# Minibinder design against a Thermodesulfobacteriota DUF45 domain-containing protein

Target sequence: MDTVNTIHIPGVGVACLHRSRRARRMSISVTASGEVRVTLPHGGTVSQAEAFLCERSAWVAAHRQKACLLRLHHKRLTGIHRPVSRKNAEILLRERLDHLARKYGFPCNKVSIRNQKSRWGSCSADNNISINQKLARLPDRLIDFVLLHELVHTRVKNHSKDFWLELGKYVCDDVETLRREFRQYRLDLL

Starting binder: MFYESDYYIKVEKEGDKIILEFGTKLGSKIIIFMKDDLKEVEKFIEAAEKGDDEELEELFEELL

Modelled complex:
Amino acid sequence: MDTVNTIHIPGVGVACLHRSRRARRMSISVTASGEVRVTLPHGGTVSQAEAFLCERSAWVAAHRQKACLLRLHHKRLTGIHRPVSRKNAEILLRERLDHLARKYGFPCNKVSIRNQKSRWGSCSADNNISINQKLARLPDRLIDFVLLHELVHTRVKNHSKDFWLELGKYVCDDVETLRREFRQYRLDLL
Amino acid sequence: MFYESDYYIKVEKEGDKIILEFGTKLGSKIIIFMKDDLKEVEKFIEAAEKGDDEELEELFEELL
Repeated sequence: MDTVNTIHIPGVGVACLHRSRRARRMSISVTASGEVRVTLPHGGTVSQAEAFLCERSAWVAAHRQKACLLRLHHKRLTGIHRPVSRKNAEILLRERLDHLARKYGFPCNKVSIRNQKSRWGSCSADNNISINQKLARLPDRLIDFVLLHELVHTRVKNHSKDFWLELGKYVCDDVETLRREFRQYRLDLL
Repeated sequence: MFYESDYYIKVEKEGDKIILEFGTKLGSKIIIFMKDDLKEVEKFIEAAEKGDDEELEELFEELL
């Protein structure tokens, strides 16, 4: 069973110590939210984690700064858009997805509106579609972009050239422009 | 504002260790491999180079 504790390292600051059953190697991460984590594999010691964090303190500091700048940019992006309640997000997303599926004849099976940490959406082999409720916080054109992305997966199950050509038939703007704009929105910061 | 790079891999040797740095939208990670883990390093790099944005984020999260 994995454990997570908070530790304080001189020169680094606060870090999360993650004792992992699955990890085979020690690692340090700095997330976009600014969380610093050291992962210890089986048999790793707190002293080893502390030594590694200290050794890499400059790297940690630089990547905290990068995360801070990312968060500031994202705050400006999302601060321009009106928030949507959880209840209203589900209604909006389900209705819009159903509309697009009917309009273009996509063979959509089950639809779930979820609040996952790491995915905007997915489509299973059986055409079960899952959409993150936080998608409702993006501009309408990006909402449609993600919804159509998952609906096209009912026809093309990978991200081949055929997938992008198919998606291009339905989106209102150039696919590459939409992709670039979409990359600015961070699920982990919502 | 514009990001110039969303994803990167850096690899360097430090004695008996191979230090792999992997950067994604979700953050950046340093992983320590031992010298005899070279095949695992190569597999990780191949997975990262072949991944789309969602697969790269999944790869980053697998070791969190």

All structures and binding effects here were predicted by computation, and none is an experimental finding.

## Binder loops and the central strand

The first trial combined K25M and E54D in the binder. Loop residue K25 had rested against target R186, with a backbone hydrogen bond to it, while helical E54 had formed a salt bridge with target R119 near the like-charged E150. The variant was predicted to associate less readily than the parent sequence, the best design at that point. M25 kept only the hydrogen bond, and the shorter D54 made no steady contact. Either loss may have mattered.

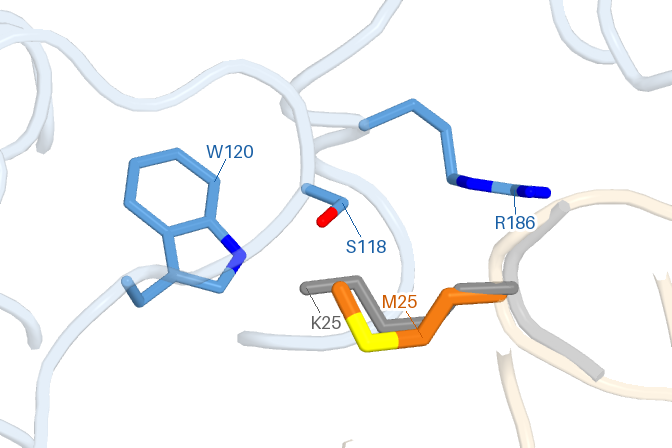
K25M near target S118, W120 and R186, with the old binder laid onto the new pose (old side chain gray, new orange, target residues blue). Each close-up shows one of several predicted models, with close polar atoms joined by dashes; the text follows the consensus of the predictions, so the two can differ.

E4F replaced a binder loop glutamate that had no stable target contact. It was expected to lower affinity sharply. No reliable pose emerged, so contacts could not explain the result.

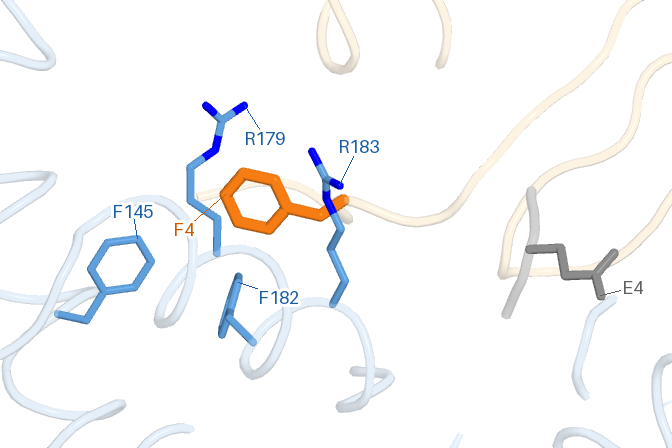
E4F laid onto the parent's pose, near target F145, R179, F182 and R183.

K25E changed the lysine beside target R186 together with I30F in the binder's third, central strand. I30 had paired backbones with target I28 and packed against F52, R56 and W59. Predicted binding was severely impaired, and the complex could not be modelled confidently. The ring may have crowded that patch, but its effect was inseparable from the charge reversal.

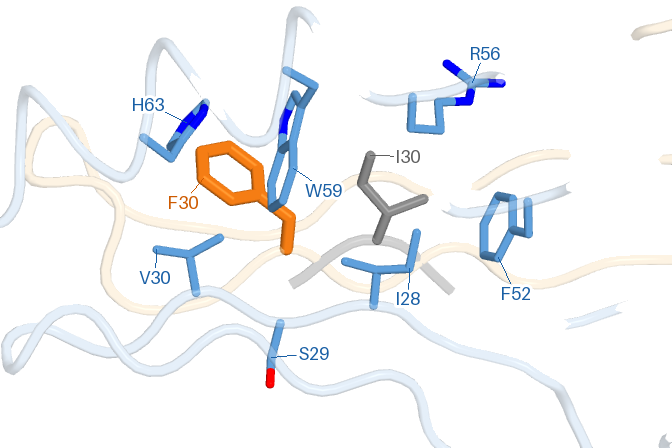
I30F laid onto the parent's pose, among target I28, S29, V30, F52, R56, W59 and H63.

L64Q altered the binder's C-terminal residue, which had made no lasting contact. Grafting it onto the parent sequence improved the modelled grip. Q64 formed backbone hydrogen bonds with target R24 and R25. Elsewhere, binder D6 gained a salt bridge with target R186, and binder F60 settled against target S29. A polar residue probably suited this arginine-rich loop better than leucine, letting the tail lie against it. L64Q was carried forward.

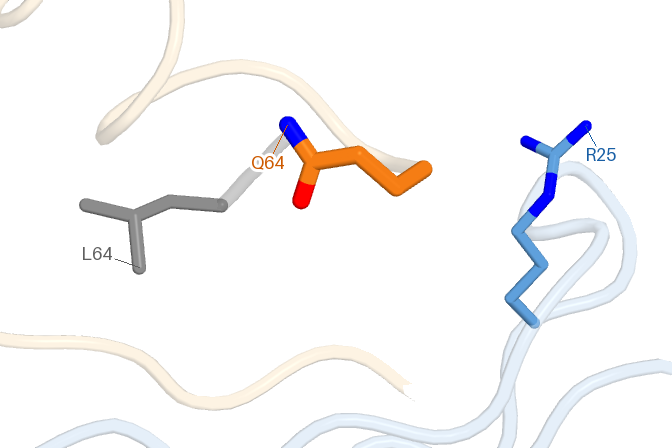
L64Q beside target R25, with the old binder laid onto the new pose.

The next trial paired E4F, at the loop position without steady contacts, with K25Q, beside target R186. The computed interaction lost much of its strength. F4 found no partner, Q25 kept only the backbone hydrogen bond, and the binder shifted, breaking the hydrogen bond from its Y8 to target H63. Since E4F had been harmful alone, K25Q could not be judged.

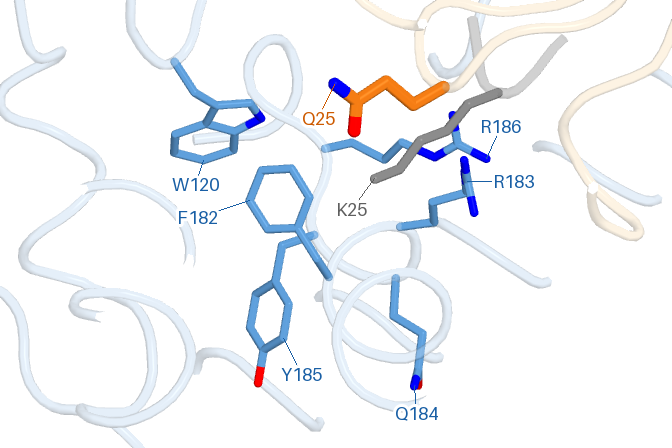
K25Q near target W120, F182, R183, Q184, Y185 and R186.

## The strand beside target R25 and S27

I31E and E54L were tried together. Binder I31 had lain against target R25 and S27, while E54 by then only grazed target H159. The variant was predicted to associate far less readily than the parent sequence. E31 kept the packing and added a salt bridge with R25, and L54 brushed target R119 and G121. However, the pose moved, and Q64 lost its backbone pairing with target R24 and R25. The new charge pair evidently did not compensate.

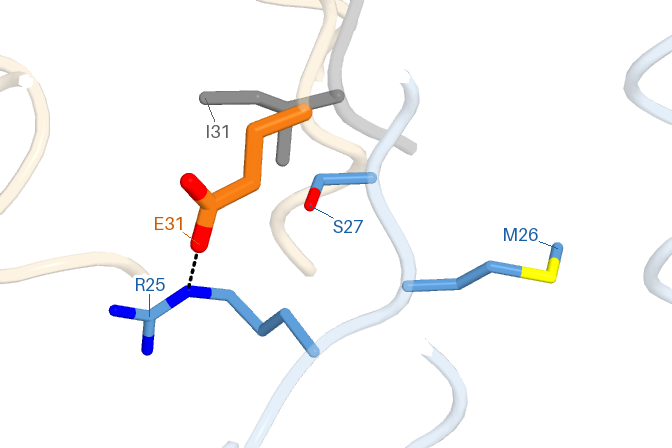
I31E beside target R25, M26 and S27.

I31V trimmed a methyl group from that same side chain against target R25 and S27. It was expected to reduce affinity greatly. V31 touched the same residues, but binder L63 left target R22 and A23, and Q64 lost its backbone pairing with R25. Isoleucine's full shape may have helped seat the tail.

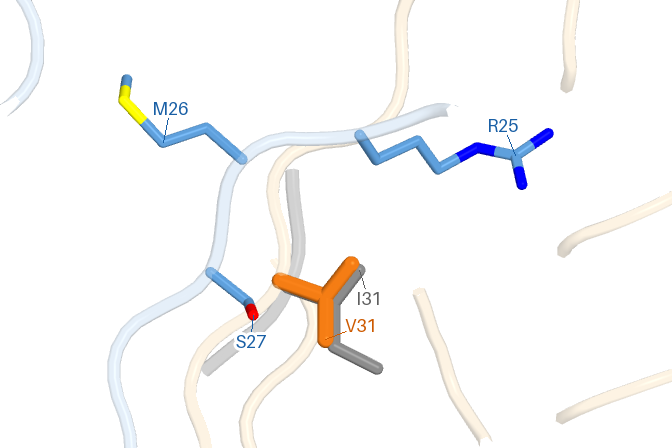
I31V beside target R25, M26 and S27.

Another trial combined I30F, against target F52, R56 and W59, with D37W, at a binder loop aspartate salt-bridged to target R25. Binding-wise, the variant was predicted to be badly impaired, and it had no dependable pose. Crowding at position 30 and loss of the charge pair were both plausible causes.

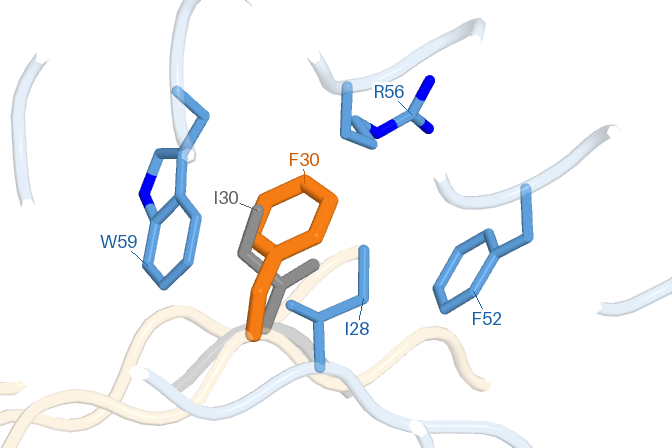
I30F near target I28, F52, R56 and W59.

L26F and F60Y came together. Binder loop residue L26 had paired backbones with target A32, and helical F60 had covered target S29 and T31. The mutations greatly loosened the modelled grip, leaving no trustworthy pose. Both added bulk beside the target's strand, but neither could be singled out.

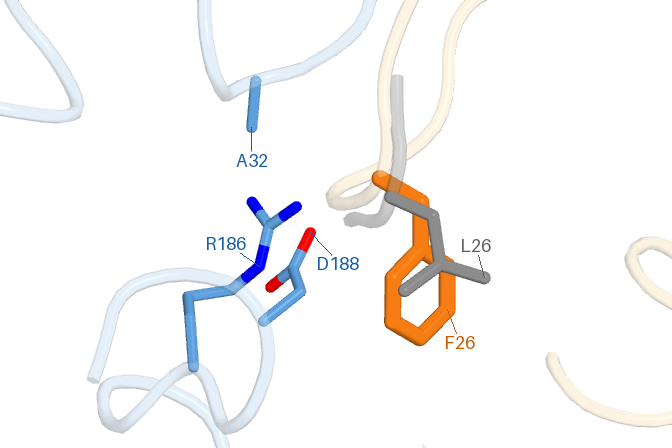
L26F near target A32, R186 and D188.

## The target helix around F52 and W59

Y3S changed a binder loop residue with no steady contact, while I19Y changed a second-strand residue that had only skimmed target R56. The predicted interaction gained strength over the parent sequence. S3 remained unengaged, whereas Y19 packed against target F52 and R56, and binder E14 gave up its salt bridge with R56. An aromatic ring suits both phenylalanine and arginine neighbours, making Y19 the likelier contributor, though it was not tested alone. Both mutations were carried forward.

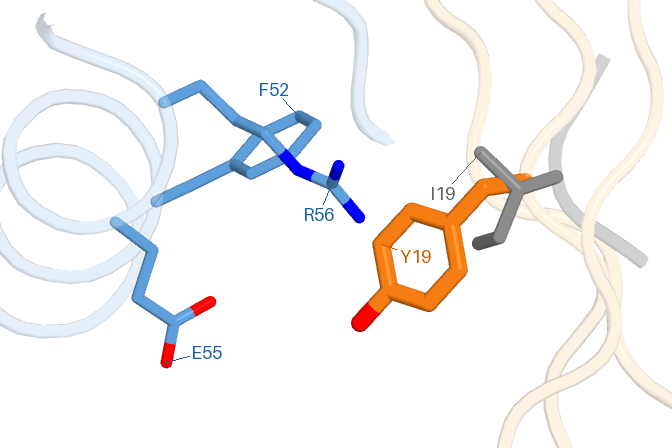
I19Y beside target F52, E55 and R56.

I30L rearranged the branching of the side chain against target F52, R56 and W59. The variant was predicted to associate much less readily. L30 retained those contacts and the backbone pairing with target I28, yet the binder shifted. New polar contacts with target E55 and R56 appeared, while those from binder D6 to R186 and Y8 to H63 disappeared. Together with the I30F variants, this suggested a site sensitive to shape as well as hydrophobicity.

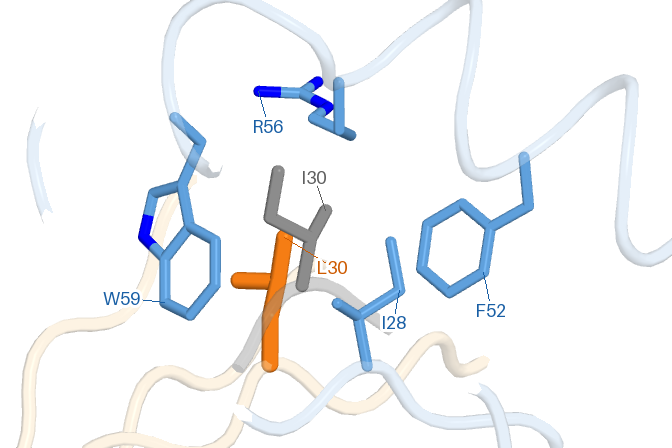
I30L among target I28, F52, R56 and W59.

## Contacts around target R186 and R25

D6N neutralized the binder loop aspartate that had formed a salt bridge with target R186. It was expected to lower affinity substantially. N6 lay against target R183 instead, the pose changed, and binder K25 lost its hydrogen bond to R186. Because asparagine is about the same size as aspartate, the missing charge was the likely cause.

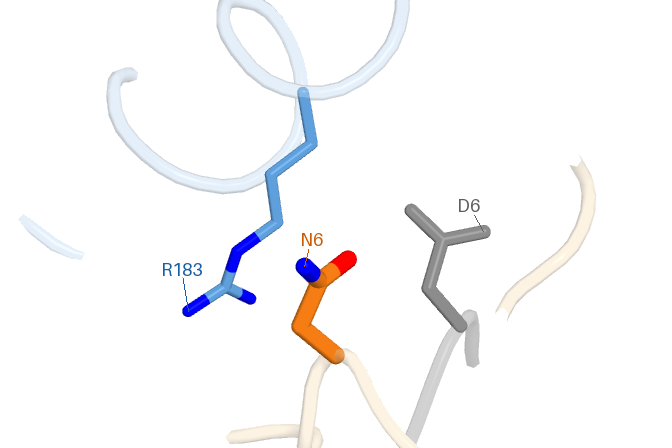
D6N beside target R183, with the old binder laid onto the new pose.

D6Q put a longer amide in place of the same partner of target R186. Predicted binding was heavily impaired. Q6 made only glancing contact with target F182 and R183, and the displaced binder lost the backbone pairing between its L26 and target A32. This again pointed to a need for negative charge.

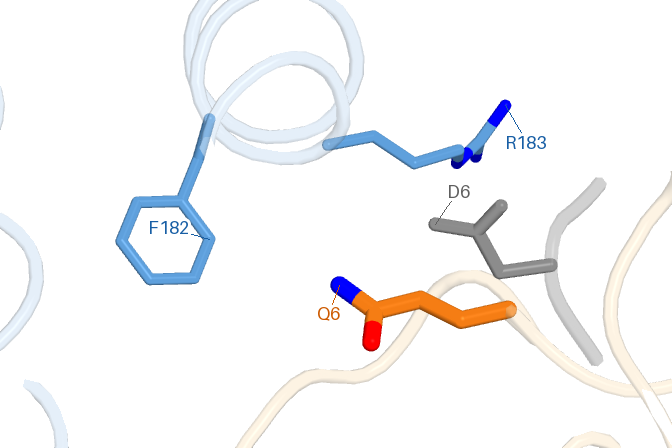
D6Q near target F182 and R183, with the old binder laid onto the new pose.

L26Q made the binder residue paired with target A32 polar. Introducing it loosened the computed grip considerably. The backbone pairing survived, but binder D6 lost target R186, and F60 left target S29 and T31. Leucine may have helped organize the surrounding binder structure.

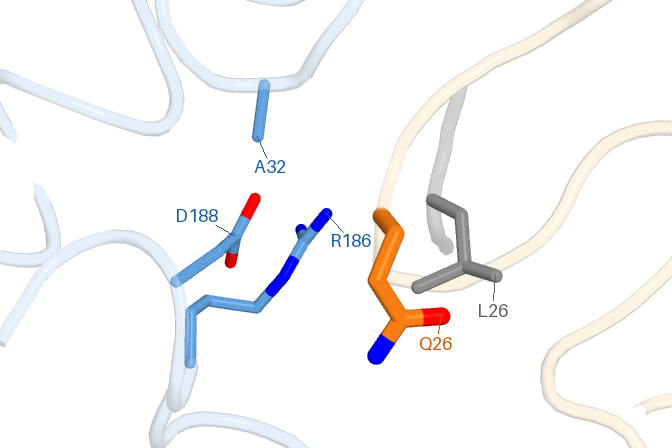
L26Q near target A32, R186 and D188.

E40L replaced a glutamate in the binder's first helix that had lightly touched target R25. The modelled interaction lost a great deal of strength. L40 was just as peripheral, yet the D6 salt bridge and F60 packing vanished. Local contacts did not explain this, although an acid may have suited the basic surroundings.

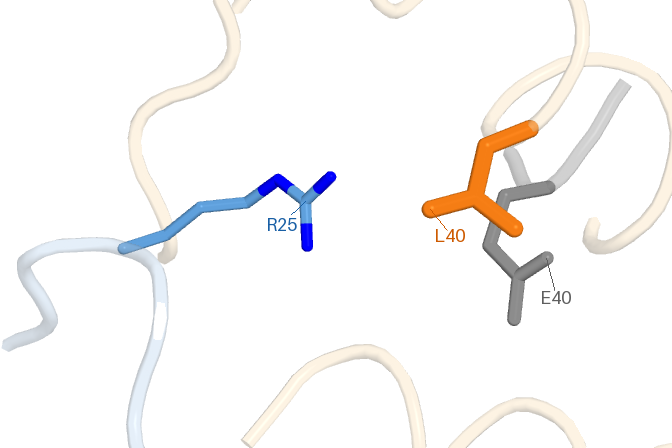
E40L near target R25.

L26V and L63A shortened the binder leucines that had, respectively, paired with target A32 and rested on target R22 and A23. The variant was predicted to associate far less readily than the parent sequence. V26 kept the backbone pairing, A63 lost contact, and the D6 and F60 interactions disappeared. The latter losses echoed L26Q, but either mutation could have contributed.

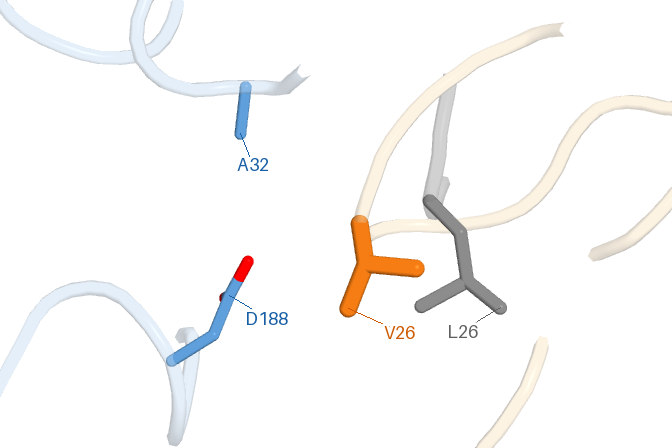
L26V near target A32 and D188.

## What the predictions favor

The best design carried Y3S, I19Y and L64Q. It was predicted to bind far better than the starting binder, with a confidently modelled interface.

Final binder: MFSESDYYIKVEKEGDKIYLEFGTKLGSKIIIFMKDDLKEVEKFIEAAEKGDDEELEELFEELQ

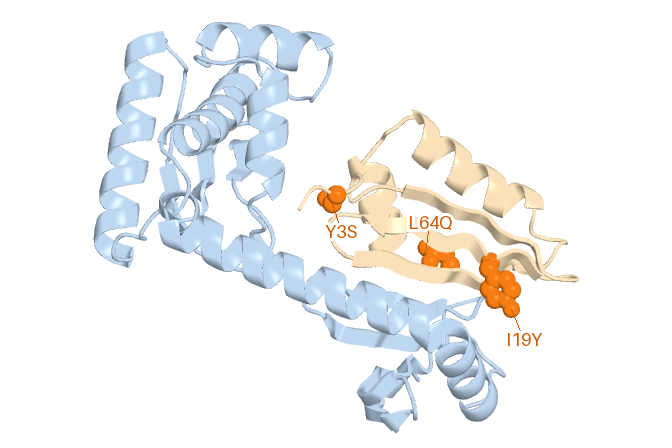
The final complex, with the target pale blue, the binder pale orange and side chains that differ from the start as orange spheres.

The predictions favored a binder strand paired along the target's, with binder L26, S28, I30 and I32 hydrogen-bonded to the backbone of target A32, V30, I28 and M26. The target's F52, R56 and W59 patch suited isoleucine at binder position 30 and apparently an aromatic at 19. Binder Y8 and E21 supplied hydrogen bonds to target H63 and W59.

Around that core, the models favored aspartate at binder position 6 for target R186, leucine at 26, isoleucine at 31, glutamate at 40 and glutamine at the C terminus. Binder D37, F60 and L63 also made contacts, though none was tested alone. The changes to avoid were neutralizing D6 or E40, placing phenylalanine at position 4, making L26 polar, and reshaping I30 or I31, where even conservative substitutions were predicted to cost heavily.